# Fitting a minibinder to an antibiotic biosynthesis monooxygenase

How can one small protein satisfy both oily and charged surfaces? The site on this antibiotic biosynthesis monooxygenase mixes aromatic rings with arginines, carboxylates and strand backbone. Covering the rings rewards hydrophobic side chains, but burying a polar group without a partner has a cost.

The target sequence is: MNKPTQTAKPYYRIDSFLVPVAARTEFLARVHETHAVLRQQDGFRQDFIVEQHLDEAKLTIVTVAEWDNEDVVANARKQVQVLHAKNNFDPQQFFARLGIKAEMGNYRPVAE

The 63-residue starting binder, with three helices and a short C-terminal tail, is: SNMTDEEILEEAKKLSKQFLEEDKITDSEFERRMRELIRQAKSPKVKKKVKSLFLRGMMQLVL

Backbone model:
């Protein structure tokens, strides 16, 4: 029996990326690697990784991660930091090299 | 309150340390407070520096 998710207010991380088409494969490889770590964390619910091609040169990728609450996200962030350190990976340099622009945010459900 | 650009940059550095090193503030608190500092910064140079700290913090969960 899974924990009752209907009584907890979920927490969302929603990120939008403007990605040059030439960078798509390399960018998504990193997103999938990170989301594999997220899926293993306590309090993770589900994720979505979606795309929209804007023109021949650029696409938008949107990632959604749903969590039981905001408190569990801090540990997930620490685990991603461990992954980055292990791989000698700097996301900011990666975005600059590939020409990726990001809009990142933390969201809560709309109040009824 | 009205902050000078110098004060804004120092507050952004403090928030970044509290978030990444000290684990003292939540992701949503970091986002909200950094976005406010970005909005308040007047010079393009300071605004760019604060945005860089903001991006660094927000990226810790992305890739």

All structures and outcomes here are computed predictions, untested by experiment. Each mutant is made from the best design so far, the template, and its mutations carry forward only if it improves on that design. Mutations are always in the binder.

## Mutant 1

Would L55→M/M59→F/L61→M help or hurt the interaction? Neither, really, the prediction says.

In helix 3, M55 keeps target M104 but leaves Q92, while F59 covers the same target patch as methionine: P91, Q92, F95 and M104. In the tail, M61 reaches further, adding target L38 and W67. These hydrophobic exchanges seem tolerated, but the template stays.

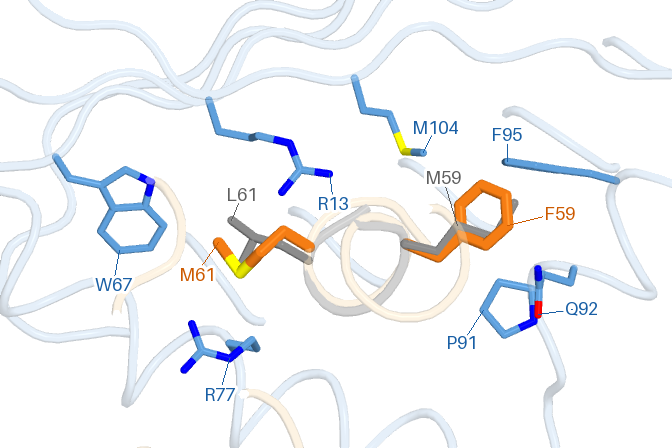
L61→M and M59→F near target R13, W67 and F95, with old side chains gray, new ones orange and target residues blue. In every panel, a dashed line is a polar contact in that particular model; a bond that most other predictions lack is treated as absent in the text.

## Mutant 2

Is F19→E/E31→K/L61→V better, worse or the same? Far worse, as modelled, with no reliable placement on the target.

In the template, F19 of helix 1 rests on target R77, E31 of helix 2 hydrogen-bonds to target N106, and L61 nestles against target R13, V73, A76 and R77. Losing the ring, reversing the charge or shortening the leucine could each be responsible.

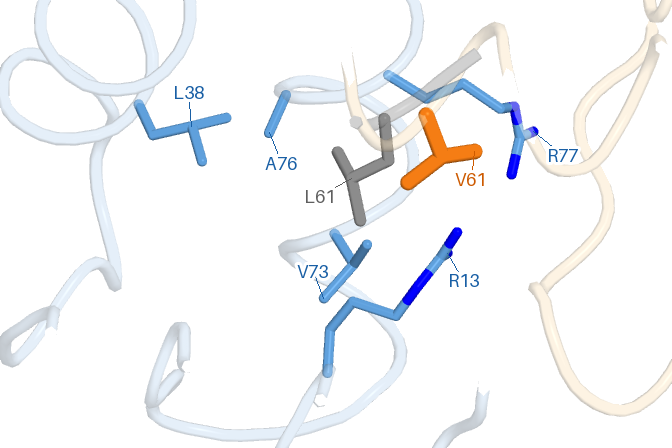
L61→V beside target R13, V73, A76 and R77.

## Mutant 3

How would you characterise K14→Q/V62→M? Neutral: predicted binding is about unchanged.

Position 14, in helix 1, makes no lasting target contact either way. In the tail, V62 touches target F17 and M104, whereas methionine touches F17 and D15. The trade brings no apparent benefit, and neither mutation is kept.

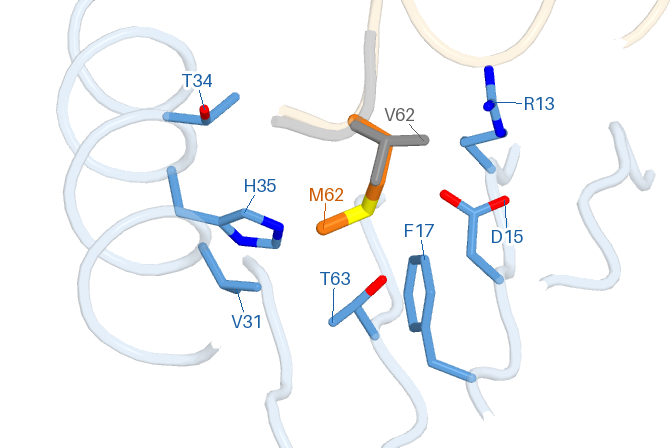
V62→M near target R13, D15 and F17.

## Mutant 4

Is F19→Y/D27→R a gain, a loss or neutral? A large predicted loss, leaving the binding position uncertain.

D27, in helix 2, forms a salt bridge with target R77 in the template. Arginine would put like charges together, a plausible cause, though the hydroxyl added at position 19, also beside target R77, may contribute.

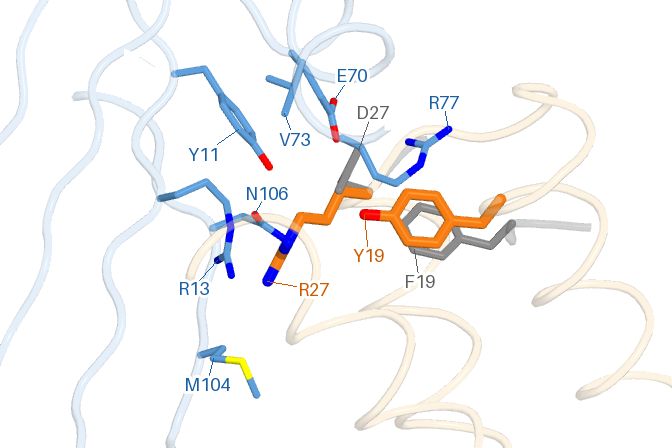
D27→R and F19→Y near target E70, R77 and N106.

## Mutant 5

Is L55→E/R56→P/L63→Q a stronger or weaker binder? Much weaker, by prediction, and no dependable complex emerges.

The template's L55 and R56 lean on target Q92, and its terminal L63 sits among target F27, F89, F94 and F95. Proline may disrupt helix 3, while glutamate and glutamine put polar groups where leucines packed. Their effects cannot be separated.

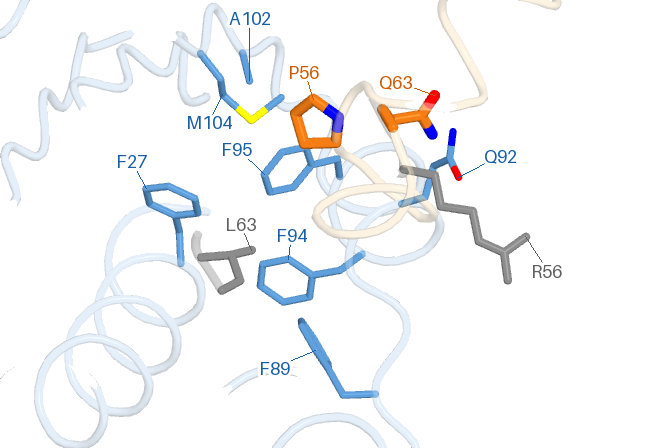
L63→Q and R56→P, overlaid on the template's pose, near target F27, F89, Q92 and F95.

## Mutant 6

Would D27→P/V62→S help or hurt? It is predicted to help, and this mutant becomes the template.

P27 gives up the salt bridge to target R77 but packs against target Y11, E70 and V73, keeping the backbone hydrogen bond to N106. S62 leaves target M104, stays against F17 and hydrogen-bonds to R13 and D15. Proline often suits the start of a helix, and a small hydroxyl can satisfy charged neighbours, so either mutation could supply the gain.

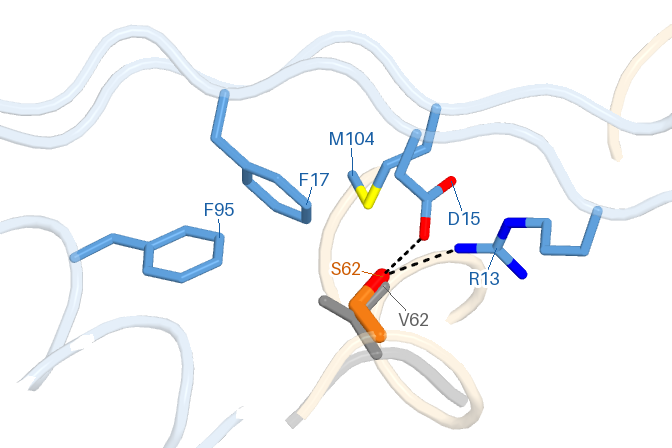
V62→S beside target R13, D15 and F17.

## Mutant 7

Is E31→R/M59→I better, worse or the same? Far worse in the prediction.

R31 bonds to the backbone of target M104 in place of N106, and binder R35 loses its own bond to that backbone. I59 retains target P91 and F95 but loses Q92 and M104. Both changes appear to loosen the hold on the target's strand.

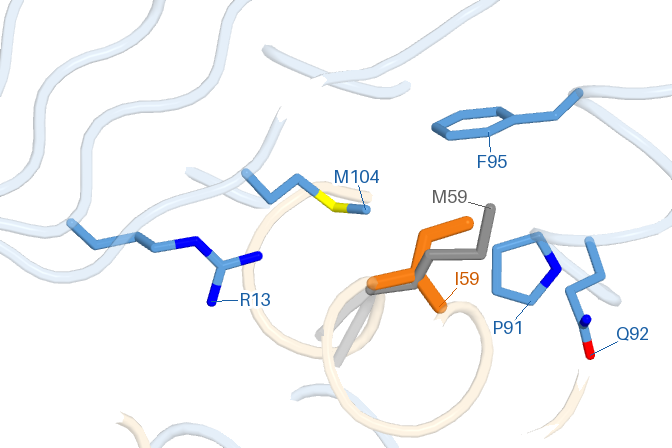
M59→I near target P91, Q92, F95 and M104.

## Mutant 8

What is the effect of L55→I/M58→F/Q60→T? Strongly unfavourable: predicted binding suffers.

I55 exchanges faint contact with target Q92 and M104 for F95. F58, in helix 3, adds packing on target R13 and N106 to methionine's M104 and G105. In the tail, T60 loses glutamine's hydrogen bond to target Q81. The extra packing does not rescue the design, and the contacts identify no clear cause.

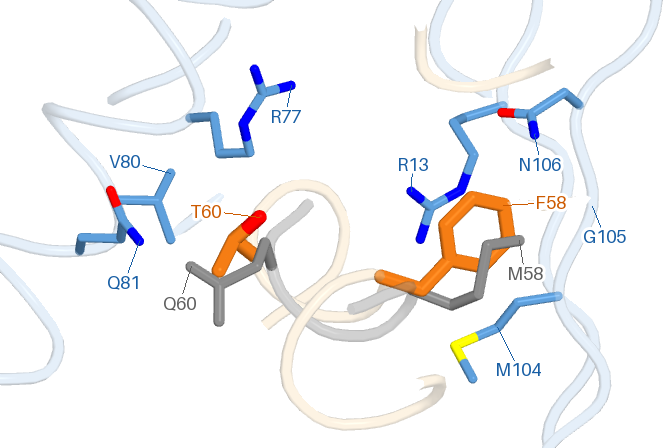
M58→F and Q60→T near target R13, Q81, M104 and N106.

## Mutant 9

Does F19→L/K48→E/L63→V count as gain, loss or neutral? A predicted gain, making it the new template.

L19 still rests on target R77, though without the backbone hydrogen bond, and position 48 in helix 3 has no stable contact before or after. V63 keeps target F27, F89 and F95, trades R30, V31 and F94 for P91, and retains backbone bonds to T34 and H84.

Elsewhere, binder R56 engages target Q92, while binder D23 loses its salt bridges to target R77 and K78, and binder Q60 its bond to target Q81. Valine may fit the aromatic pocket more comfortably, but the contacts do not establish why the combination improves.

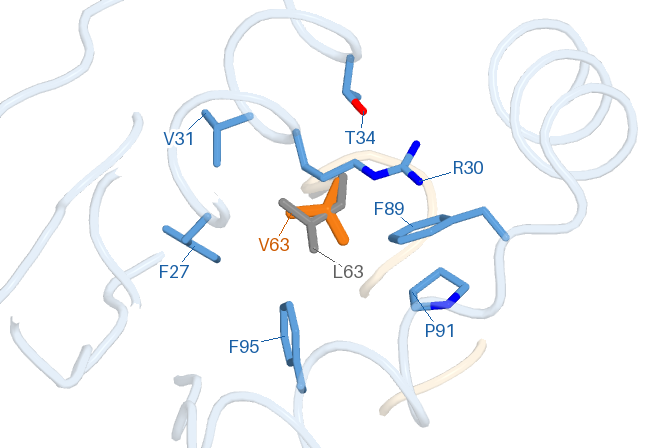
L63→V among target F27, F89, P91 and F95.

## Mutant 10

Is E31→D/L61→F stronger or weaker than the template? Weaker, as computed.

D31 still bonds to the side chain of target N106 but misses its backbone, perhaps because aspartate is too short. F61 keeps leucine's contacts and adds target L38, although a rigid ring may be harder to accommodate. The return of binder D23's salt bridges does not compensate.

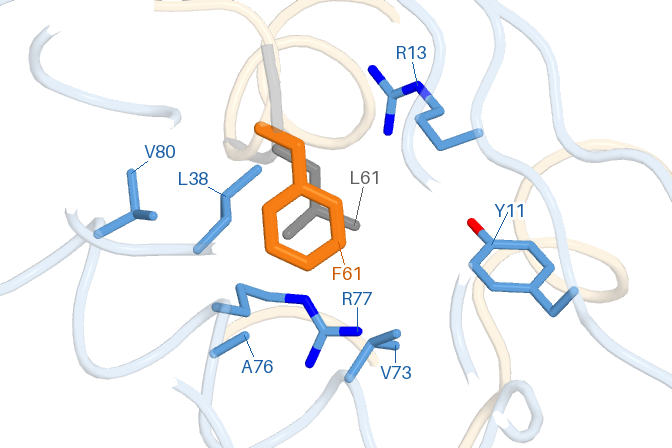
L61→F near target R13, L38, V73 and R77.

## Mutant 11

Would E31→I/R56→D help or hurt? It is expected to hurt badly.

I31 lies against target G105 and N106, but its side chain cannot hydrogen-bond. D56 scarcely reaches target Q92, which arginine both packed against and bonded to. Binder P27 also loses its backbone bond to target N106. Weaker polar anchoring in both helices is a likely explanation.

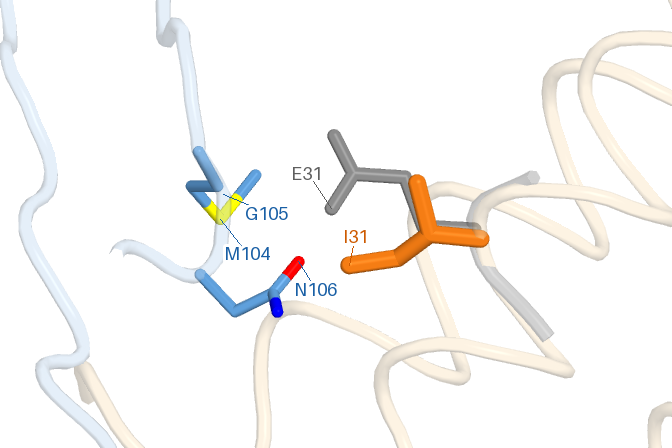
E31→I beside target M104, G105 and N106.

## Mutant 12

Is P27→A/S62→Q better, worse or the same? Worse, the prediction indicates.

A27 bonds through its backbone to target E70 and N106 but lacks proline's packing. Q62 bonds to target D15 and T63, losing the bond to R13 and contact with F17. Binder V63 also slips off target F27 and P91, suggesting that the longer glutamine may displace the tail.

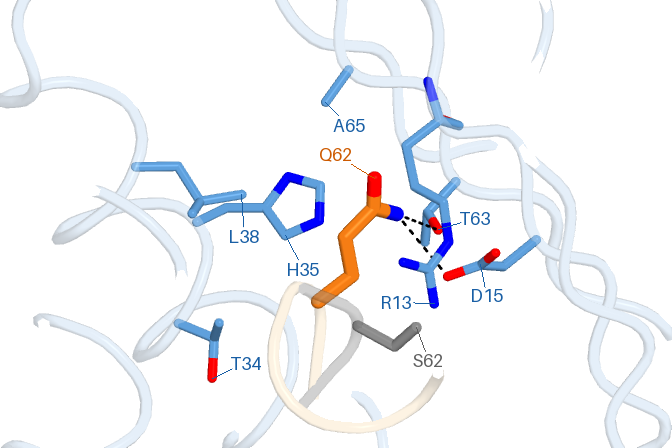
S62→Q near target R13, D15 and T63.

## Mutant 13

How would you describe the effect of L19→Q/E31→K/Q60→R? Very unfavourable: the prediction finds no convincing bound arrangement.

Both L19 and Q60 lie against target R77 in the template. Q19 makes that contact more polar, R60 could repel the arginine, and K31 removes the carboxylate that bonds to target N106. Any of these might do the damage.

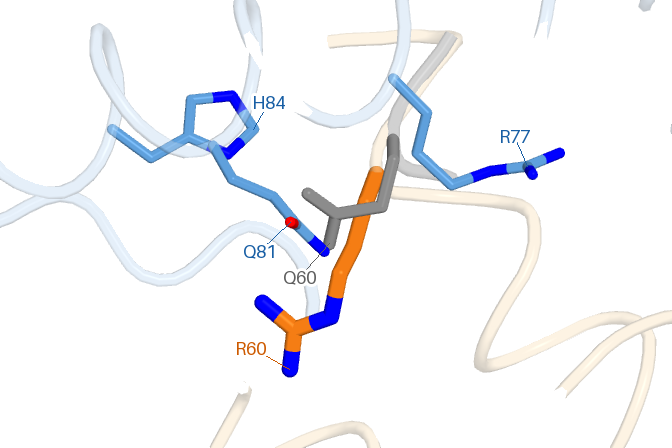
Q60→R near target R77, Q81 and H84.

## Mutant 14

Is E31→Q/M59→I/S62→M a gain, a loss or neutral? A large modelled loss.

Q31 preserves the bonds to target N106, and I59 keeps methionine's partners this time. M62 abandons target R13, D15 and F17 for F95 and M104, while binder V63 loses its backbone bond to target H84. Methionine was tolerated in place of valine in mutant 3, so the cost may lie in losing serine's bonds, or in the other mutations.

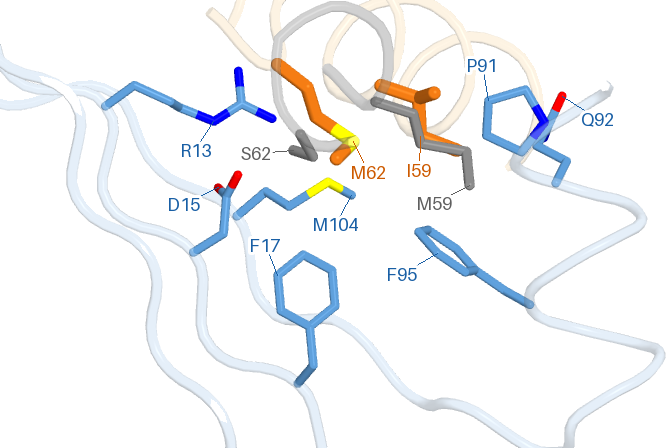
S62→M and M59→I near target R13, D15, F95 and M104.

## Mutant 15

Does L20→F/S28→G bind more strongly or more weakly? More weakly, by prediction.

In helix 1, F20 trades packing on target R77 for a backbone bond to Q81. In helix 2, G28 loses serine's side-chain and backbone bonds to target E70. Neighbouring binder P27 lets go of target Y11, E70 and N106, so glycine may loosen this end of the helix.

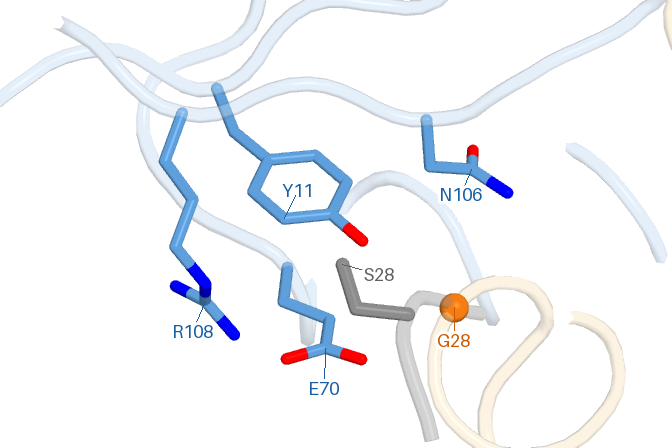
S28→G near target Y11, E70 and N106.

## Mutant 16

Would T26→A/S28→A/M58→W help or hurt? It is predicted to hurt greatly, with no trustworthy docking position.

The template's T26, in the loop before helix 2, only grazes target E70 and D71. More suspect are A28, which lacks the hydroxyl that bonds to target E70, and W58, which may be too bulky where methionine lies against target M104 and G105.

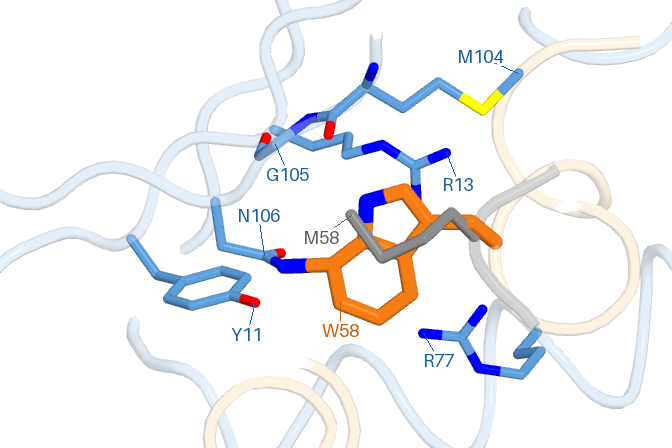
M58→W near target R13, M104 and G105.

## Mutant 17

Is R35→K/L55→A better, worse or the same? About the same in the prediction, so the template stays.

K35, in helix 2, loses arginine's hydrogen bond to the backbone of target M104. A55, like leucine in this template, just brushes target Q92 and M104. Neither original side chain appears essential.

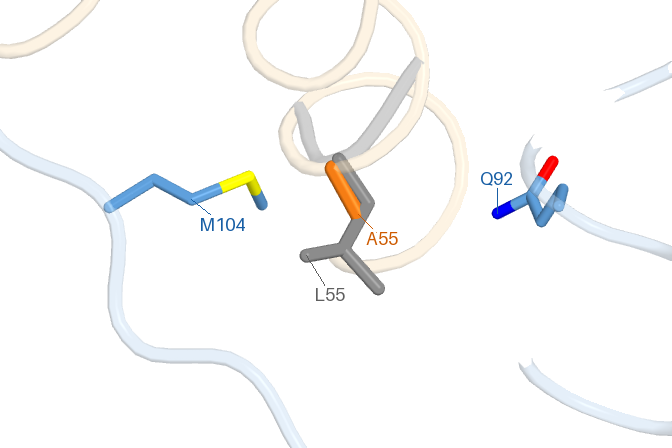
L55→A beside target Q92 and M104.

## Mutant 18

What effect does P27→L/V63→T have? An unfavourable one: predicted binding falls.

L27 packs on target R77 in place of Y11, E70 and V73. T63 keeps valine's backbone bonds and aromatic neighbours, exchanging target P91 for R30. Losing proline's fit or placing a hydroxyl among phenylalanines could explain the decline.

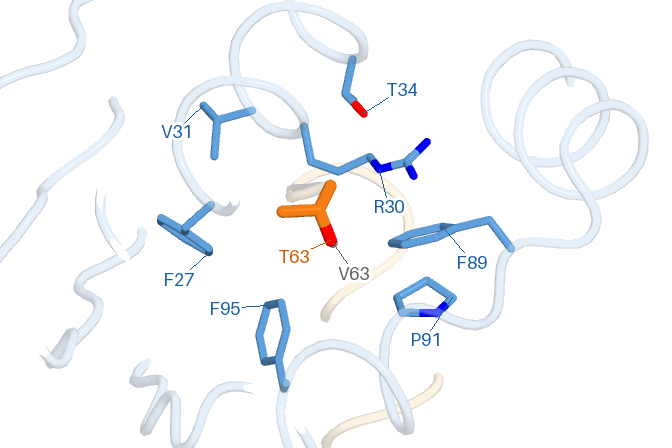
V63→T among target F27, R30, F89 and F95.

## What the target wants

The best design is mutant 9, which carries F19→L/D27→P/K48→E/V62→S/L63→V. It has a confidently modelled interface and is predicted to bind better than the starting design.

Its sequence is: SNMTDEEILEEAKKLSKQLLEEDKITPSEFERRMRELIRQAKSPKVKEKVKSLFLRGMMQLSV

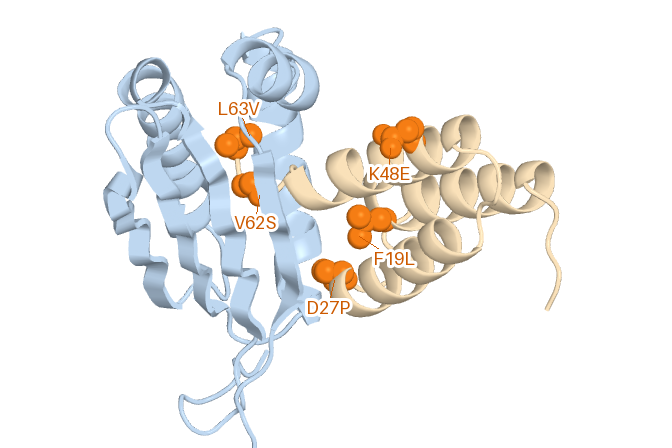
The final complex, with the target pale blue, the binder pale orange and side chains that differ from the start as orange spheres.

Mutations were always made in groups, so these preferences are inferences. In the binder's tail, the predictions favour leucine or methionine at 61 against target V73, A76 and R77, a small hydroxyl at 62 for target R13 and D15, and a compact hydrophobe at 63 among the target's phenylalanines.

In helix 2, they favour P27 against target Y11 and V73, S28 bonded to target E70, and E31 bonded to target N106; every mutant that replaces E31 fares worse. In helix 3, they favour M58 on target M104 and G105, methionine or phenylalanine at 59 by target F95, and R56 on target Q92. Leucines at 19 and 20 cover target R77, while binder positions 14, 35 and 55 allow some latitude.

The predictions argue against positive charge at binder position 31 or facing target R77, aromatic bulk at 58, isoleucine at 59, proline within helix 3 and polar side chains at 63.